Q: The target is a lipid/polyisoprenoid-binding YceI-like domain-containing protein from Burkholderiales.

Target sequence: MAATGLALSAAAFAAAPAPVPAGAYKIDAAHSGAFFEVGHLGGVSRFMGRFNDISGDLVVDAPEKSKISVTIKTESIDSNHEGLDKHLKSPDFFNVVQFPTMTFASTGVKLDANGEGSIGGSLTLRGVTKPVTFKLKQVGAGKGMKGEQRVGYVATGTIKRTDFGMNYGVPGAATDEVDLRINIEGVKQ

Starting minibinder sequence: SDRLKGLTKEELLAQARKELEEIFEDVREFTEANGITEYDDVKNVVQMFVFFRLYDIWDDHIDYLEFDEIYKILRELQREFLEEYQ

Structure prediction before any mutation:
């Protein structure tokens, strides 16, 4: 009796990303972004926003020597709703007058040969600094249109906004848990 | 809007206050209808209603008042309202 119903599954097409040349990189703000997502109406749906002003530096080396620093101007918050942005900038939320930036400074990077791993560091938000760990993935590396070396990373994770004193509307208007995605494109200096 | 044209600063602030007061009238109606009496639960309802209504109220006054002026009134009203549940 022959087995004739063999179904071929799609093979995983993930390949190890190109090696990243060691050195100093600057974040290309035009091709980078910080995105957040929260549960809305106590978790009925998902609401998403972003920060448009992101900057920073990367030192690329062996993972244990690599460093990433990120600065976000909190006034650049963009929910695509002008009135909501005004409220998000108030003392109820980001309090941009008192806290014009939020920052991340890495304390440890782990990346395997497939460009997957984690990044730990200090997140400062609303003047409160807490250790956080994000999932980290190298997207790729290569040359830009002018021949300059570039690298791409994505970091994802979840924080609790009440850990940083952002207590307004928890949990009814928006959840405590905030899902974060940070897309970074760096340009080698 | 056209209805705000020509008003003094004091009249503009009074109109904004009246609109903000309506939020708390709605909260009272909602909490009474649903048997919500505990401070933390009432506070959560207040914050939900403010979160969903403040955008529209601000948009009505965007050409006449600063956000901070409306926000100051809101904070006063919220504090006074929640004191009833202490």
């Amino acid at each position: 009796m022959a087995a004739t119903g063999l179904a071929l599954s799609a093979a995983a097409f993930a390949a190890a990303p190109a090696p990243v040349p060691a050195g100093a990189y600057k974040i290309d703000a035009a091709h980078s972004g910080a995105f957040f997502e929260v549960g809305h109406l106590g978790g009925v749906s998902r609401f998403m926003g972003r920060f448009n002003d992101i900057s920073g530096d990367l030192v690329v080396d062996a993972p244990e020597k690599s460093k990433i620093s990120v600065t976000i101007k909190t006034e650049s918050i963009d929910s695509n709703h002008e009135g909501l942005d005004k409220h998000l900038k108030s003392p109820d939320f980001f309090n941009v007058v008192q806290f014009p930036t939020m920052t991340f400074a890495s304390t440890g990077v782990k990346l395997d040969a497939n460009g997957e791993g984690s990044i730990g560091g200090s997140l400062t938000l609303r003047g409160v600094t807490k250790p956080v760990t994000f999932k980290l993935k190298q997207v790729g590396a290569g040359k830009g249109m002018k021949g300059e070396q570039r690298v791409g990373y994505v970091a994802t994770g979840t924080i609790k906004r009440t850990d940083f004193g952002m207590n307004y509307g928890v949990p009814g208007a928006a959840t405590d848990e905030v899902d974060l995605r940070i897309n970074i494109e760096g340009v080698k200096q | 809007s056209d209805r705000l044209k020509g008003l003094t600063k004091e009249e503009l602030l009074a109109q904004a206050r009246k609109e903000l007061e309506e939020i708390f009238e709605d909260v009272r109606e909602f909490t009474e209808a649903n048997g919500i009496t505990e401070y933390d639960d009432v506070k959560n309802v207040v914050q939900m209603f403010v979160f969903f209504r403040l955008y529209d109220i601000w948009d009505d006054h965007i050409d006449y008042l600063e956000f901070d002026e409306i926000y100051k009134i809101l904070r006063e009203l919220q504090r006074e309202f929640l004191e009833e549940y202490q």

A: All structures and binding changes discussed here are computed predictions, not lab measurements.

Q: Is the binder variant F52→M + F67→K predicted to bind better than the starting sequence, worse, or the same?

A: Worse, so the start remains the parent sequence. In it, F52 on the binder's second helix rests against target H40 and L41, and F67 on the third helix lies against target K86. The variant has no reliable predicted placement on the target, so its contacts are unknown. Losing aromatic packing is a plausible cause, but this pair cannot show which swap is responsible.

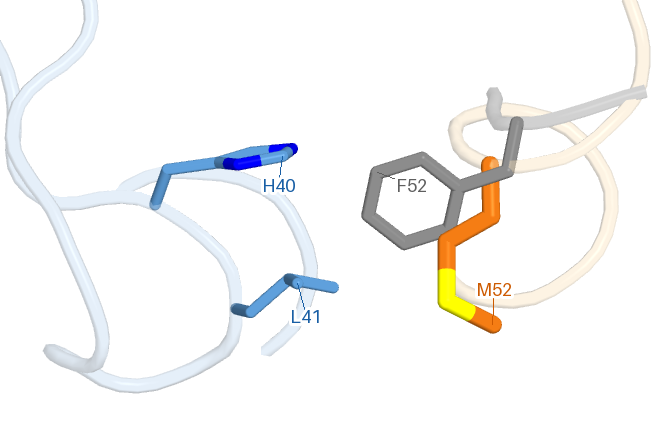
F52→M near target H40 and L41, with the old side chain in gray, the new one in orange and target residues in blue. In every panel, a dashed line is a polar contact in that particular model; some don't hold up in repeat predictions, and the text doesn't count them.

Q: Could F67→S alone boost the binder's affinity?

A: No, it is predicted to reduce binding, and the parent sequence stays. Again the binder cannot be placed with confidence. A phenylalanine ring can cover the hydrocarbon stem of a lysine such as target K86, whereas serine is small and polar. This suggests that the packing at binder position 67 matters in its own right.

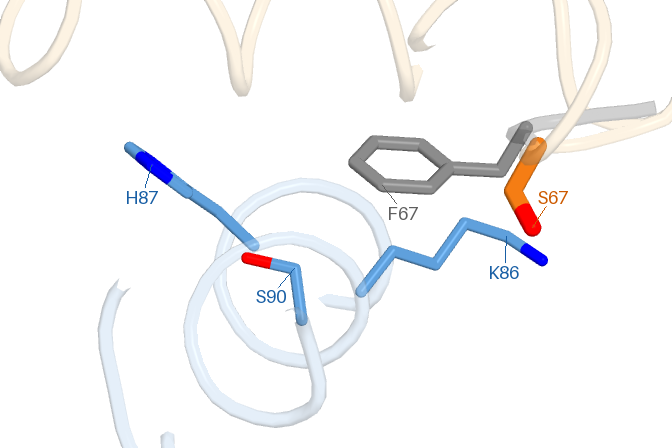
F67→S, shown with target K86, H87 and S90.

Q: Would ordering Q47→K + Y71→A give me a better binder than I have now?

A: No, a worse one by prediction, so both swaps are dropped. Binder Q47, in the second helix, sits against target Y168 and G169 and hydrogen-bonds to the G169 backbone. Binder Y71, in the third, lies along target S90, P91 and D92 and hydrogen-bonds to D92. The variant's position on the target is uncertain. It may lose its hold on either loop or on both.

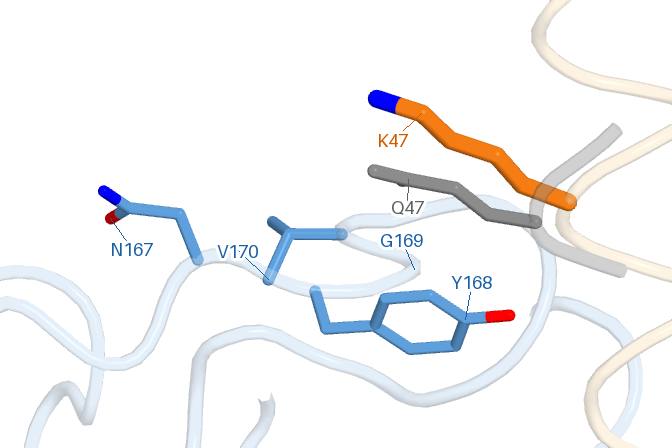
Q47→K beside target N167, Y168, G169 and V170.

Q: Claim: the Y55→P variant and the parent sequence bind about equally. True or false?

A: False; the variant is predicted to bind better and becomes the parent sequence. Y55, in the binder's second helix, contacts target H81, G83 and L84, and proline stays against G83 and L84. Proline usually strains a helix, but its compact ring may fit more closely against a target helix where glycine leaves the backbone exposed. The contacts alone do not settle the reason.

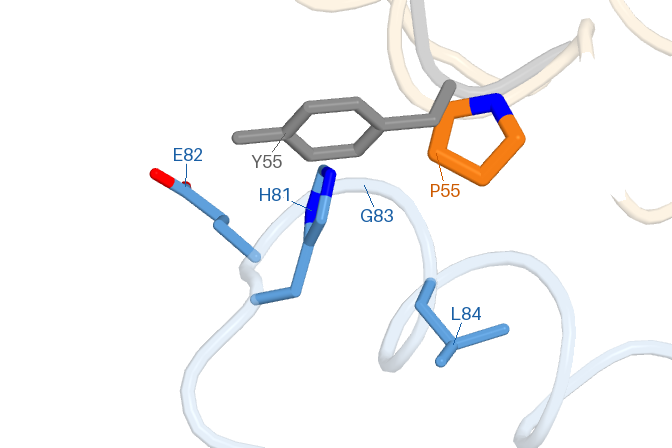
Y55→P with target H81, E82, G83 and L84.

Q: How does D56→Y compare with the new parent sequence: better, worse, or the same?

A: About the same in predicted binding, so D56 stays. This position on the binder's second helix only grazes target H81, whether it holds aspartate or tyrosine. The larger ring apparently finds no extra surface to cover.

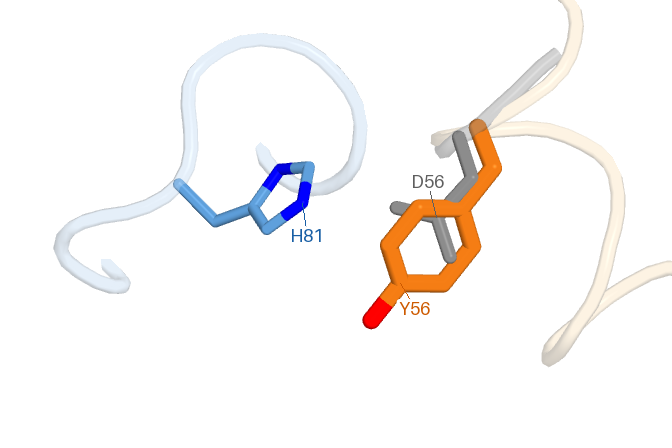
D56→Y and target H81.

Q: Could V50→I + D56→N strengthen binding?

A: No, binding is expected to stay level, and neither swap is kept. Both lie in the binder's second helix. Isoleucine at 50 brushes target H87 and Y168 as lightly as valine does, and asparagine at 56 remains at the fringe of target H81. A little added bulk and a removed charge seem to count for little where contact is so faint.

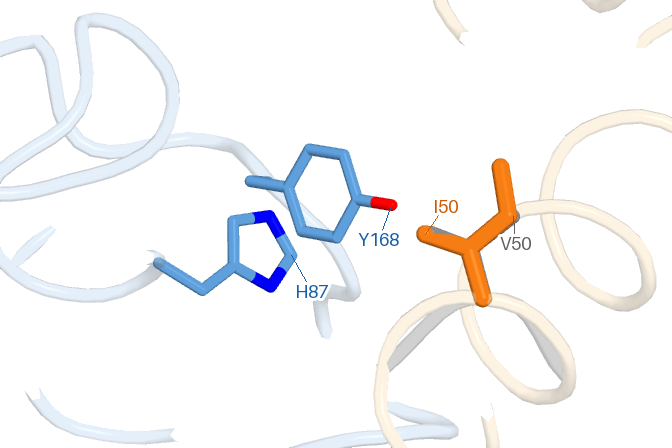
V50→I with target H87 and Y168.

Q: If I order F52→E + I62→H, do I get a better binder?

A: Yes, according to the prediction, and this variant becomes the parent sequence. Binder position 52 trades packing against target H40 and L41 for a hydrogen bond to H40, whose ring can donate to a carboxylate. In a binder loop, I62 leans on target E82, while histidine there makes no lasting contact. The new hydrogen bond is a plausible source of the gain, but so is removing a greasy side chain from beside an acid. Neither swap can take the credit alone.

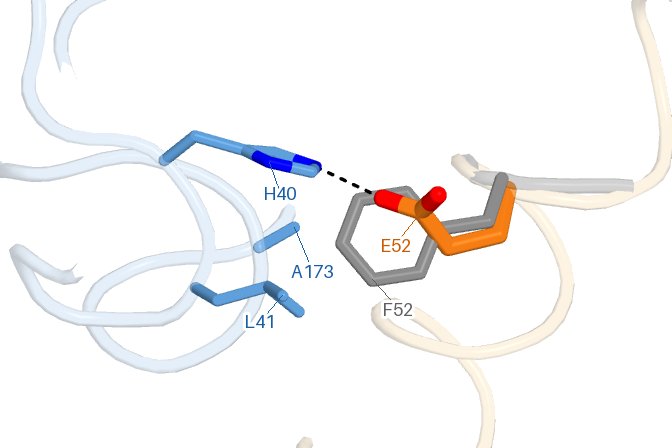
F52→E, shown with target H40, L41 and A173.

Q: True or false: H62→K + Q78→E binds about as well as the parent sequence?

A: False; its modelled binding is better, and both swaps carry forward. Binder K62 forms a salt bridge with target E82, where histidine has no steady partner. In the binder's third helix, Q78 hardly reaches target Y168, but E78 hydrogen-bonds to it. Either new interaction could help. The gain comes even though binder D59 now sits close to target E82, a pairing of like charges.

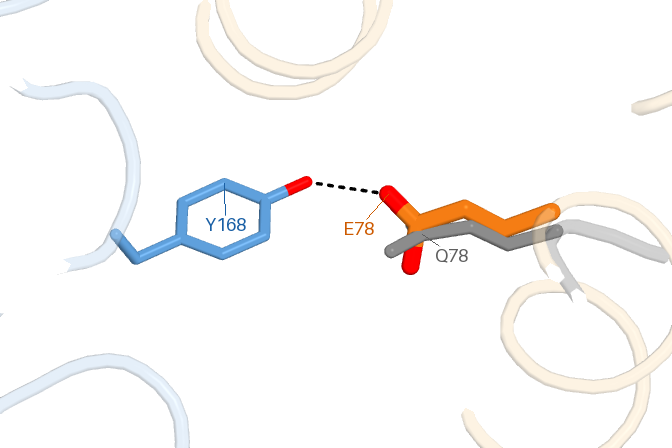
Q78→E and target Y168.

Q: Is D2→E + W58→Y better, worse, or the same for binding the target?

A: Much the same in the prediction, so the parent sequence is unchanged. Binder position 2, in a loop, has no stable contact with the target as either acid. In the second helix, tyrosine at 58 covers target E82, G83 and K86, as tryptophan does. Elsewhere, binder D59 gains a hydrogen bond to the target G83 backbone, while those from binder N44 to the target G172 backbone and from binder E78 to target Y168 disappear. These shifts may roughly cancel.

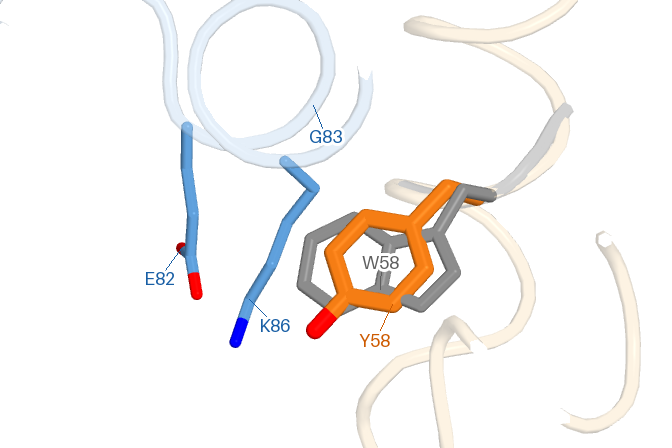
W58→Y from the paired swap, with target E82, G83 and K86.

Q: Could W58→Y by itself raise the affinity?

A: No, predicted affinity stays level, and W58 is retained. Tyrosine again lies against target E82, G83 and K86, and binder D59 again bonds to the G83 backbone. This time binder V50 loses the packing against target Y168 that it has in the current parent sequence. The smaller aromatic appears to be an adequate substitute, with no advantage.

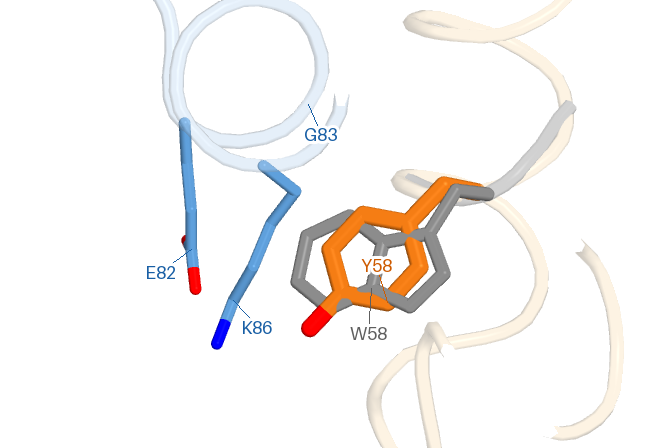
W58→Y as a single swap, with target E82, G83 and K86.

Q: Would F51→T + L54→V be a better binder to order?

A: No, the prediction is for an equivalent one, and the swaps are not adopted. Both shrink side chains on the binder's second helix. F51 nestles among target H40, L84, F93 and A173, while threonine reaches only A173. L54 touches target H87, while valine has no consistent contact. Losing this much packing might be expected to hurt, and the contacts do not explain why it is tolerated.

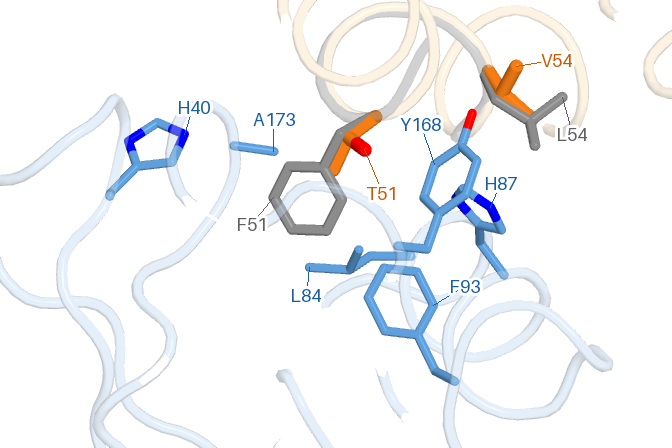
F51→T + L54→V among target H40, L84, H87, F93, Y168 and A173.

Q: Claim: the W58→N variant and the parent sequence bind about equally. Is that true?

A: True, they are computed to be about equal, so the parent sequence stands. Asparagine gives up tryptophan's contact with target E82 and K86, but stays against G83 and hydrogen-bonds to its backbone. Binder D59 bonds to that backbone too, binder F67 picks up target S90, and binder V50 slips off target Y168. Polar contacts with the exposed glycine backbone may make up for the lost aromatic surface.

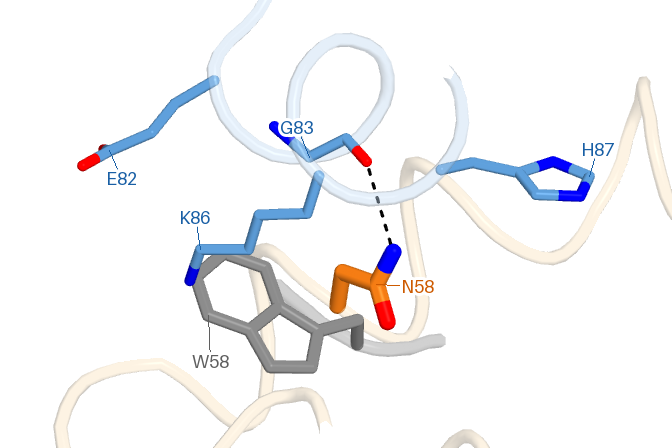
W58→N beside target E82, G83, K86 and H87.

Q: Does E78→R come out better, worse, or the same?

A: Worse in predicted binding, so E78 stays. Arginine abandons the hydrogen bond to target Y168 and forms a salt bridge with target D92. In the parent sequence, however, D92 already pairs with binder R75, and that bridge is lost. Binder V50 also loses its packing against target Y168, although binder Q47 gains a backbone hydrogen bond to that residue. The new arginine seems to take over a neighbor's partner, so its salt bridge may add nothing overall.

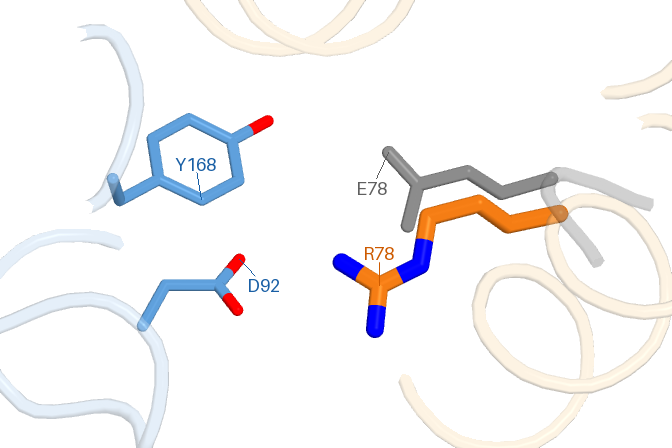
E78→R with target D92 and Y168.

Q: Could R75→K boost affinity for the target?

A: Yes, it is predicted to boost binding, and it joins the parent sequence. From this position on the binder's third helix, both arginine and lysine form a salt bridge with target D92. The shorter lysine may suit the spacing better, but the contact is of the same kind and does not itself explain the gain.

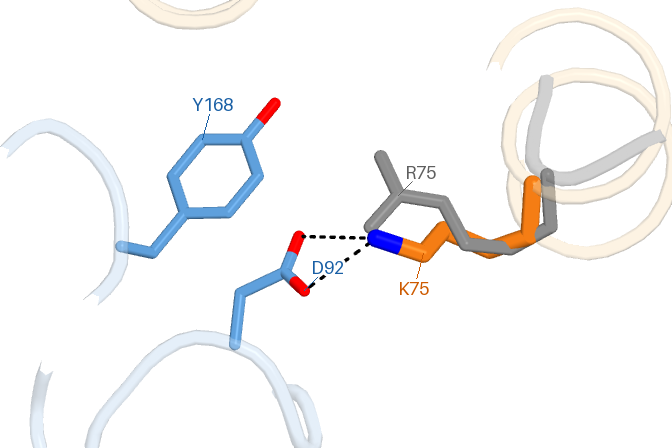
R75→K with target D92 and Y168.

Q: Would ordering F51→N improve on the binder I have now?

A: No, it is predicted to bind far worse, and F51 stays. Asparagine leaves the patch formed by target H40, L84, F93 and A173 and instead touches target Q98, outside the usual site. Binder M48 loses target A173, and binder D59 is no longer near target E82, suggesting that the whole binder shifts. Since threonine at 51 is tolerated alongside L54→V, loss of the ring is unlikely to be the whole cause. Asparagine is more polar and lacks threonine's methyl group, so it may be harder to bury in this largely nonpolar patch.

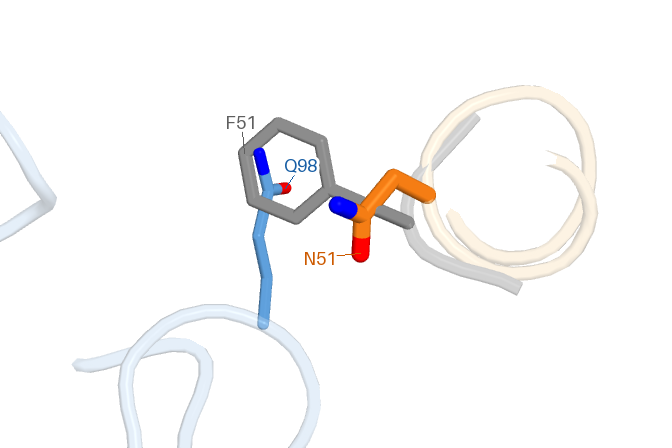
F51→N and target Q98, with the parent binder overlaid on the variant's pose.

Q: Which variant ranks best overall?

A: The one carrying F52→E + Y55→P + I62→K + R75→K + Q78→E relative to the start. Its predicted binding is far better than the starting sequence's, and its interface is modelled with confidence.

Its sequence is: SDRLKGLTKEELLAQARKELEEIFEDVREFTEANGITEYDDVKNVVQMFVFERLPDIWDDHKDYLEFDEIYKILKELEREFLEEYQ

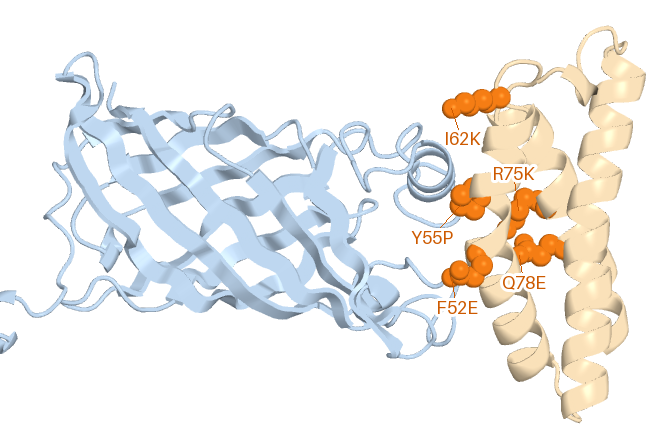
The whole final complex, with the target in pale blue, the binder in pale orange and side chains that differ from the start as orange spheres.

Q: What does this target want from a binder?

A: The predictions favor a nonpolar center bordered by matched polar contacts. On the binder's second helix, F51 fills the patch around target L84 and F93, with M48 against target G172 and A173 and a compact proline at 55 against target G83 and L84. On the third helix, they favor an aromatic at 67 over target K86. Binder Q47 and Y71, changed only as a pair, look worth keeping for their packing and their hydrogen bonds to target G169 and D92, respectively.

Around that center, the favored binder has lysine at 75 for target D92, lysine at 62 for target E82, and glutamates at 52 and 78 for target H40 and Y168. Of these, only K75 is supported as a gain by a single swap. Binder positions 56 and 58 accept quite different side chains with little predicted change.

The predictions argue against asparagine at binder position 51, serine at 67, replacing Q47 and Y71 together with lysine and alanine, and an arginine at 78 that competes for an already paired target D92.